# Fitting an antibody to a DUF2170 family protein

An aspartate on an acidic loop marks the site on this target, a DUF2170 family protein from Pseudomonadota. Nearby strands offer a mix of polar and hydrophobic side chains. The binder is an antibody Fv. All structures and binding changes described here are computed predictions, not experimental observations.

Target sequence: MQSLLDQLRGLDALAGAAMGGLPVQLQPIPGSTPVVQVSIEGRDELPIFITSSDMQIICICYLWTEDEVKPERRTELLESLLDLNPSVPLSSFGRVDGRYVLTGALGRNARVEDVAREVAVLSDNAIDALDALSEFLN

Starting design: VH: QVQLVQSGAEVKKPGASVKVSCKAFGYRSDVYYIHWVRQAPGQGLEWVGWIFPLVGSTNYAQKFQGRVTMTRDTSISTAYMELSRLRSDDTAVYYCARLRGSINALDIWGQGTMVTVSS VL: DIQMTQSPSSVSASVGDRVTIACRASESISNLLNWYQQRPGKAPQLLIYAASRLQSGVPSRFSGSGSGTDFTLTINSLQPEDFATYYCQQSYDGSFTFGGGTKLEIK

The two are predicted to dock like this:
């Protein structure tokens, strides 16, 4: 936890600036794996979670669950996500435990400025994804 | 629209346990902390703890360590607080409240659940 | 846990008065202090966050100030609906403790 928090020092200010000055809060989440939640004013339903492993920093934004997908349109949604992945900047669609996500990965020693860019882009991509793909959701 | 709805009033004897539920409506509840706060009759607000539903992680006030357990069922957008080995001084209204992460404050509160502990 | 001390515990005032309520933290909490209003028989409602930021829908006669350990809530020109109990609450260390409350009563 402390190592990740040290690496992310100043992230709140840097990510906020990258998003036009939006207030940003960082919240460590206790647990066996270090996680930092990034909360952005006006985007409380799209928090970004940052975790680390030996190889990378992973940023995750939570979009919707399987229960929120129109069953009759699920295959079309999945194909759309695959088609979009090559063109989504700095982020990729995926699923984790029945939850659809956008993720971005950075090298383990990424500079906080690069993490801030990733957070800002990921947050914007999440908004765009919800808007563009809402027709597939209940 | 956006609200927290709690389970009904409970009357318990000393030594029993109580489990209060808090169901979220109108928002994506699993990414918001749920706090529990109690208020004894005529007294102030006392923080009990929080749960983060997405992960299930918890943090409890020292006073309640060993007696309180907070859980959740994200499939029904519901958080729970269980308090064991009840005493008469646990008589209080128990509130759940949502933490809005971007402002770091409790912006939505449940209606409260009266728990009465008497012989 | 961080201890929060409010003063006074109660205050009597008239409509139109200015009231100041103090809150002190046992250690520095930066600006991570919130104020809540609780009317009789009701759940608390968020009034001020980050020491000085008004929640949406809160009248401008409410203001908050302070940083570190010493904070104040000021109500300018009291209205009948402002007679309630006010609580400060720290959000600094993940334990979210409340002050003891200040009851504002009509004189």
């Amino acid at each position: 936890m402390q190592s990740l928090l040290d690496q992310l020092r100043g992230l709140d200010a840097l990510a906020g600036a990258a998003m036009g000055g939006l207030p940003v809060q960082l919240q460590p989440i206790p647990g066996s794996t270090p996680v930092v939640q990034v909360s952005i004013e006006g985007r409380d339903e799209l928090p970004i979670f940052i975790t680390s492993s030996d190889m990378q920093i992973i940023c995750i934004c939570y979009l919707w669950t399987e229960d929120e997908v129109k069953p009759e349109r699920r295959t079309e949604l999945l194909e759309s996500l695959l088609d979009l992945n090559p063109s989504v900047p700095l982020s990729s669609f995926g699923r984790v435990d029945g939850r659809y996500v956008l993720t971005g990965a950075l090298g383990r020693n990424a500079r906080v400025e690069d993490v801030a860019r990733e957070v800002a882009v990921l947050s914007d991509n999440a908004i765009d994804a919800l808007d563009a793909l809402s027709e597939f959701l209940n | 629209q956006v609200q927290l709805v709690q389970s009904g009033a409970e009357v318990k004897k000393p030594g029993a346990s109580v489990k209060v539920s808090c169901k979220a409506f109108g928002y994506r509840s699993d990414v918001y902390y749920i706090h529990w706060v109690r208020q004894a009759p005529g007294q102030g607000l006392e923080w009990v703890g929080w749960i983060f539903p997405l992960v299930g992680s918890t943090n409890y006030a020292q006073k309640f360590q060993g007696r309180v357990t907070m859980t959740r069922d994200t499939s029904i957008s519901t958080a729970y607080m269980e308090l064991s080995r009840l005493r008469s001084d646990d008589t209080a209204v128990y509130y759940c409240a949502r933490l809005r992460g971007s402002i770091n404050a409790l912006d939505i509160w449940g209606q409260g659940t009266m728990v009465t502990v008497s012989s | 846990d961080i201890q929060m001390t409010q003063s006074p515990s109660s205050v009597s005032a008239s409509v139109g008065d200015r009231v100041t309520i103090a809150c002190r933290a046992s250690e520095s909490i930066s600006n991570l202090l919130n104020w809540y209003q609780q009317r009789p028989g009701k759940a608390p409602q968020l009034l001020i966050y980050a020491a000085s930021r008004l929640q949406s829908g809160v009248p401008s006669r409410f203001s908050g100030s302070g940083s570190g350990t010493d904070f104040t809530l000021t109500i300018n020109s009291l209205q009948p609906e402002d007679f309630a109990t006010y609580y400060c609450q720290q959000s600094y260390d993940g334990s979210f403790t409340f002050g003891g409350g200040t009851k504002l009563e009509i004189k």

Numbering is sequential along each chain, which makes the aspartate target D44. Initially, heavy-chain CDR-H3 meets D44, CDR-H1 lies along target E45, and CDR-H2 covers target I29, P30 and F49. Each trial edits the incumbent, the best design so far.

## The acidic loop and the Q25 edge

Q: Would you expect heavy-chain S102M to help this binder engage the target?

A: No, it is predicted to hinder engagement. The CDR-H3 serine rests against target S39 and E41 and hydrogen bonds to D44 through both backbone and side chain. Methionine is longer and lacks the hydroxyl, which probably explains the loss, although the variant cannot be placed reliably. Serine stays.

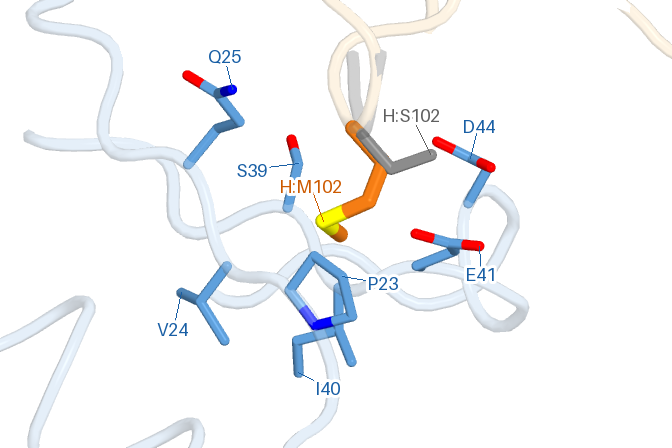
Heavy-chain S102M is overlaid on the earlier pose, with the old side chain gray, the new one orange and target residues, including S39, E41 and D44, blue. Here and below, any dashes link polar atoms that lie close in one sampled model; the text follows the consensus of the predictions, so the two can differ.

Q: Does heavy-chain R100Q make this a better binder?

A: No, a worse one by prediction. This CDR-H3 arginine lies against target D44 and forms a salt bridge with it. The variant yields no dependable pose, but neutral glutamine cannot supply that charge pairing, a likely cause of the decline. The incumbent stands.

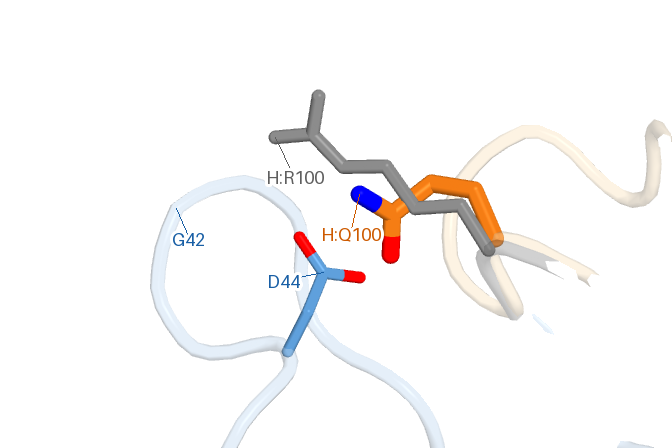
Heavy-chain R100Q is shown beside target G42 and D44.

Q: Light-chain L32Q: keep or toss, binding-wise?

A: Keep; predicted binding improves. Leucine at this CDR-L1 position has no consistent contact, while glutamine just grazes target Q25. An amide may suit that polar neighbour better than a hydrocarbon does, though so faint a contact hardly explains the gain. The edit joins the incumbent.

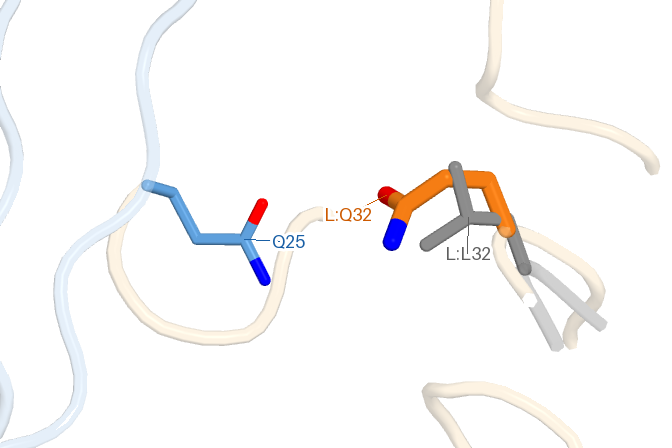
Light-chain L32Q is shown with target Q25.

Q: Does heavy-chain R28Y weaken or strengthen binding to the target?

A: It greatly weakens predicted binding. From CDR-H1, arginine hydrogen bonds to the backbone of target E45 and L63. It also leans on E45 and bonds to it through its own backbone. Tyrosine's placement is uncertain, but a rigid ring probably cannot reproduce the reach and hydrogen bonding of arginine, which is retained.

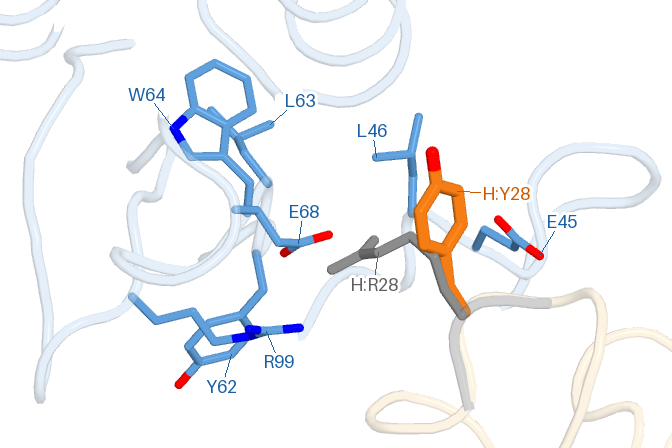
Heavy-chain R28Y is overlaid on the earlier pose near target E45, Y62 and L63.

Q: How does the light-chain Q32Y variant fare against the target compared with the incumbent?

A: It is predicted to fare worse. Where glutamine brushes target Q25, tyrosine brushes D12 and L26 as well, without settling against any of them. These contacts give no clear cause. Since leucine also trails glutamine, the position may disfavor largely hydrophobic side chains. Glutamine stays.

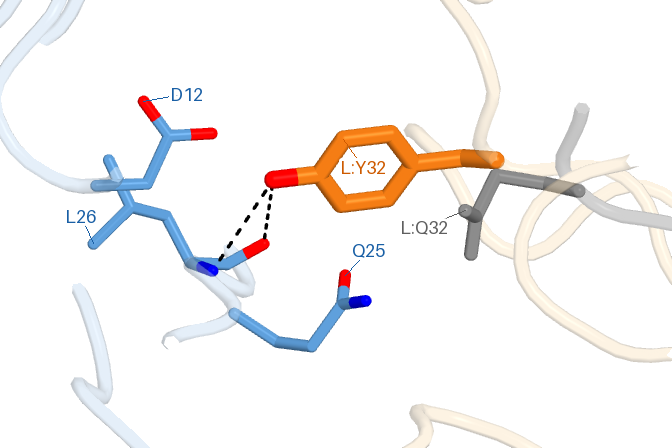
Light-chain Q32Y appears with target D12, Q25 and L26.

Q: Would you expect heavy-chain G101Y to help this binder engage the target?

A: No, it is expected to hinder engagement severely. The backbone of this CDR-H3 glycine hydrogen bonds to target Q27 and D44. No trustworthy pose emerges with tyrosine. Its ring may prevent such a close approach, or the loop may need a conformation that favors glycine. The edit is dropped.

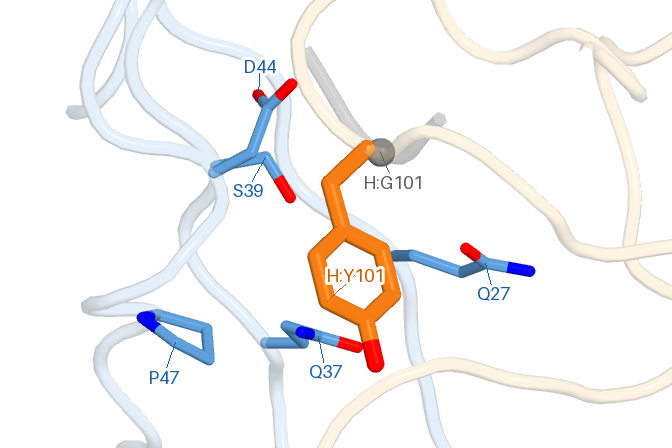
Heavy-chain G101Y is drawn among target Q27, Q37, S39, D44 and P47.

## The strand face and the CDR-H3 contacts

Q: Does heavy-chain V55F make this a better binder?

A: Yes, a far better one by prediction. Valine in CDR-H2 makes no lasting contact, whereas phenylalanine reaches target I29, F49 and Y62. The larger ring plausibly buries hydrophobic strand surface that valine is too short to cover.

Other heavy-chain contacts appear too: Y33 meets target Q27, F52 meets target Q37, and S57 hydrogen bonds to the backbone of target P30. This variant becomes the incumbent.

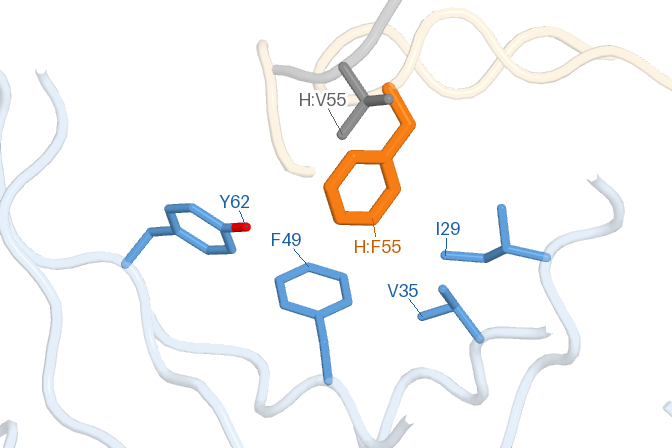
Heavy-chain V55F is shown with target I29, V35, F49 and Y62.

Q: Heavy-chain I103H: keep or toss, binding-wise?

A: Either; predicted binding is about the same. Isoleucine in CDR-H3 has no regular target partner, while histidine lies against target E41. Light-chain R53 gains a salt bridge to E41, but heavy-chain S102 loses touch with target I40. These changes may cancel or simply matter little. The incumbent keeps isoleucine.

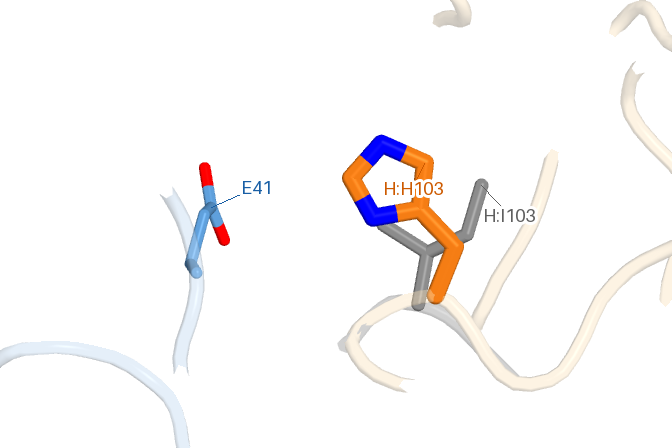
Heavy-chain I103H appears beside target E41.

Q: Does heavy-chain R100N weaken or strengthen binding to the target?

A: It sharply weakens modelled binding and is discarded. Asparagine touches target D44, but arginine's salt bridge is gone. Heavy-chain G101 also loses its backbone hydrogen bond to D44, and heavy-chain S102 its contact with target I40.

New hydrogen bonds from heavy-chain R28 and Y32, and a salt bridge between light-chain R53 and target E41, do not compensate. Together with R100Q, this suggests that a neutral amide cannot replace the positive charge facing D44.

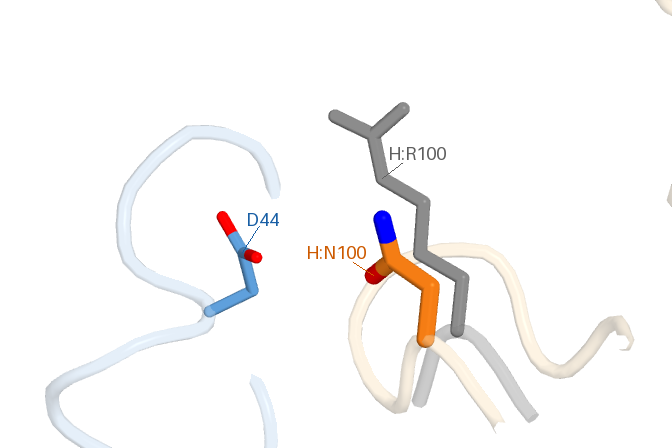
Heavy-chain R100N is shown with target D44.

## Around P28 and S39

Q: How does the variant with heavy-chain Y33I and light-chain G94T fare compared with the incumbent?

A: It is predicted to fare better. In CDR-H1, tyrosine rests on target Q27 and hydrogen bonds to the backbone of P28, whereas isoleucine only skims target I29 and Q37. In CDR-L3, threonine settles against target P28, where glycine has no stable contact.

Elsewhere, heavy-chain R28 gains a hydrogen bond to the backbone of target L63 and no longer sits close to the like charge of target R99. Heavy-chain F55 and S57 lose their contacts with target I29 and P30, respectively. New packing and reduced repulsion may outweigh the losses, but neither edit is tested alone, so neither can claim the gain. Both are carried forward.

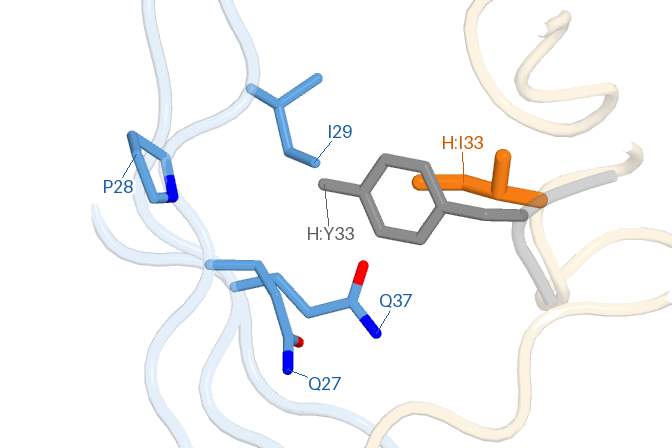
Heavy-chain Y33I is drawn with target Q27, P28, I29 and Q37.

Q: Would you expect heavy-chain S102R to help this binder engage the target?

A: No, it is predicted to hinder engagement. Arginine spreads over target P23, S39, I40 and E41 and forms a salt bridge with E41. However, serine's hydrogen bonds to target D44 disappear, as does the one from heavy-chain G101. That network seems to be worth more than the wider contact, and serine stays.

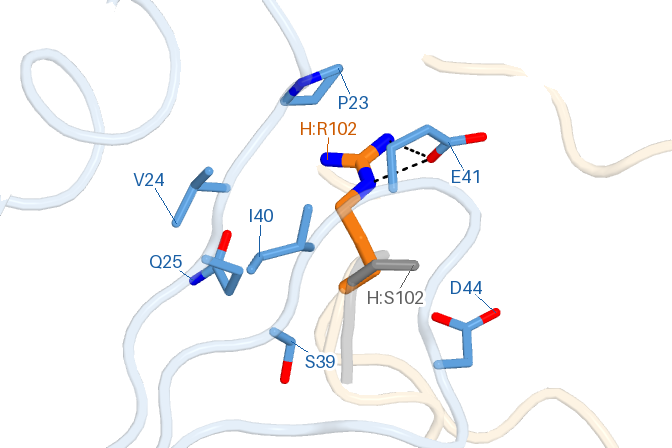
Heavy-chain S102R appears among target P23, S39, I40, E41 and D44.

## Polar partners across the site

Q: Does heavy-chain D30E make this a better binder?

A: No, its computed binding is hardly different. Both acids form a salt bridge from CDR-H1 to target R99, whose flexible side chain can probably accommodate the extra methylene. Heavy-chain N104 gains contact with target Q25 without evident benefit. The incumbent keeps aspartate.

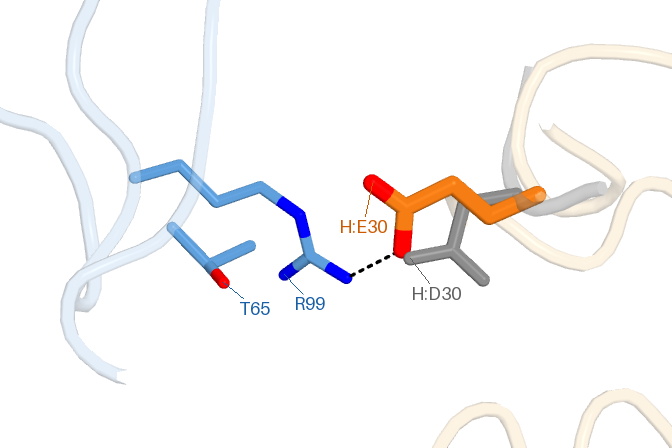
Heavy-chain D30E is shown near target T65 and R99.

Q: Heavy-chain F52Y: keep or toss, binding-wise?

A: Either; predicted binding is essentially unaffected. Both rings sit in CDR-H2 against target I29, Q37 and F49, and tyrosine adds a hydrogen bond to Q37. Heavy-chain N104 meets target Q25, while heavy-chain F55 leaves target Y62. The new bond may only repay the lost packing and the cost of stripping water from the hydroxyl. Phenylalanine remains.

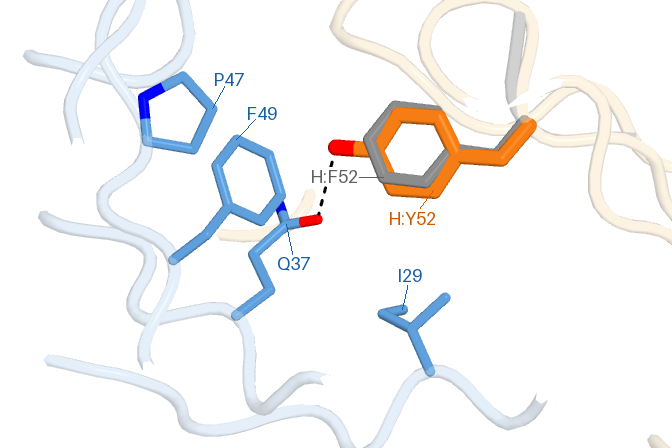
Heavy-chain F52Y is drawn with target I29, Q37, P47 and F49.

Q: Does light-chain Q32E weaken or strengthen binding to the target?

A: Neither; modelled binding holds about steady. Glutamate grazes target Q25 just as glutamine does. Given the leucine and tyrosine results, polarity and shape appear to matter more here than charge. The incumbent is unchanged.

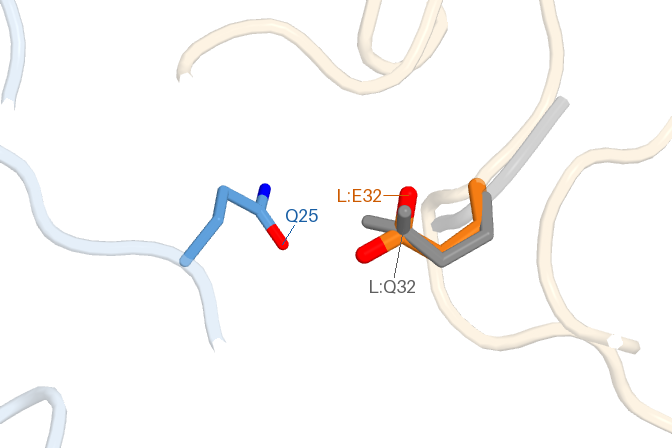
Light-chain Q32E appears beside target Q25.

Q: Briefly, how does the heavy-chain S102Y variant fare compared with the incumbent?

A: It is predicted to fare far worse. Tyrosine covers target S39, I40 and E41 but forfeits serine's hydrogen bonds to D44, and heavy-chain G101 loses its D44 bond too. A hydroxyl alone is apparently insufficient. As with methionine and arginine, bulk probably keeps the loop from seating against the aspartate. Serine is retained.

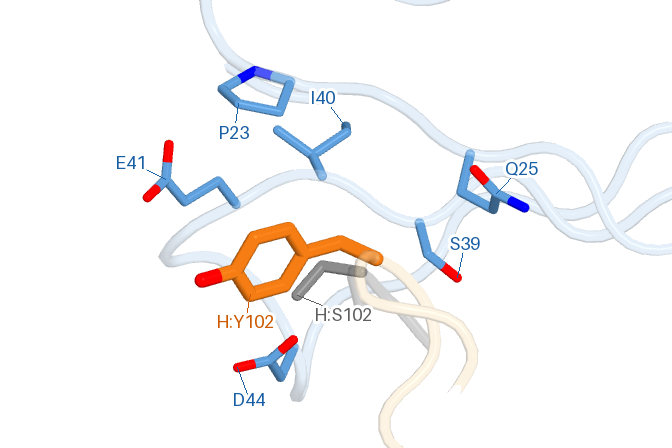
Heavy-chain S102Y is shown among target S39, I40, E41 and D44.

## The whole interface

The best design carries heavy-chain Y33I and V55F with light-chain L32Q and G94T. It is predicted to bind far better than the start, and its interface is modelled with confidence.

Final design: VH: QVQLVQSGAEVKKPGASVKVSCKAFGYRSDVYIIHWVRQAPGQGLEWVGWIFPLFGSTNYAQKFQGRVTMTRDTSISTAYMELSRLRSDDTAVYYCARLRGSINALDIWGQGTMVTVSS VL: DIQMTQSPSSVSASVGDRVTIACRASESISNQLNWYQQRPGKAPQLLIYAASRLQSGVPSRFSGSGSGTDFTLTINSLQPEDFATYYCQQSYDTSFTFGGGTKLEIK

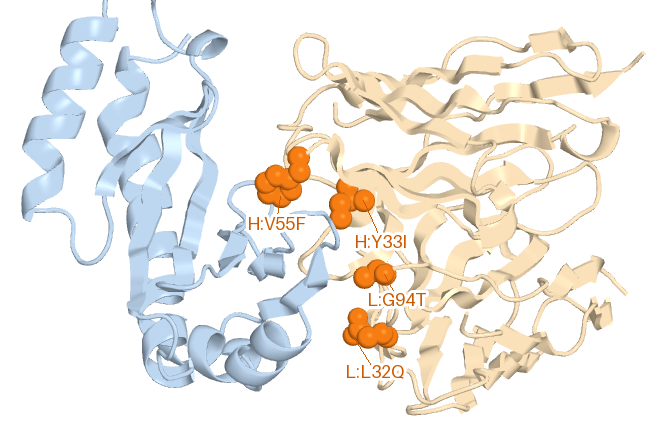
The final complex shows the target in pale blue and the binder in pale orange, with side chains that differ from the start as orange spheres.

At the target's acidic loop, the predictions favor heavy-chain R100 for charge pairing with D44, and the small G101 and S102 for close hydrogen bonding. Heavy-chain R28 holds the backbone of target E45 and L63, and either acid at heavy-chain position 30 serves target R99.

On the strands, they favor an aromatic ring at heavy-chain position 55, beside L54 and either phenylalanine or tyrosine at 52, to cover the surface around target F49 and Y62. At the edges, they prefer glutamine or glutamate at light-chain position 32, and heavy-chain I33 paired with light-chain T94.

The predictions argue against neutral amides at heavy-chain position 100, bulk at 101 or 102, and tyrosine at 28, as well as leucine or tyrosine at light-chain position 32. They favor added contact that leaves the bonds around target D44 intact.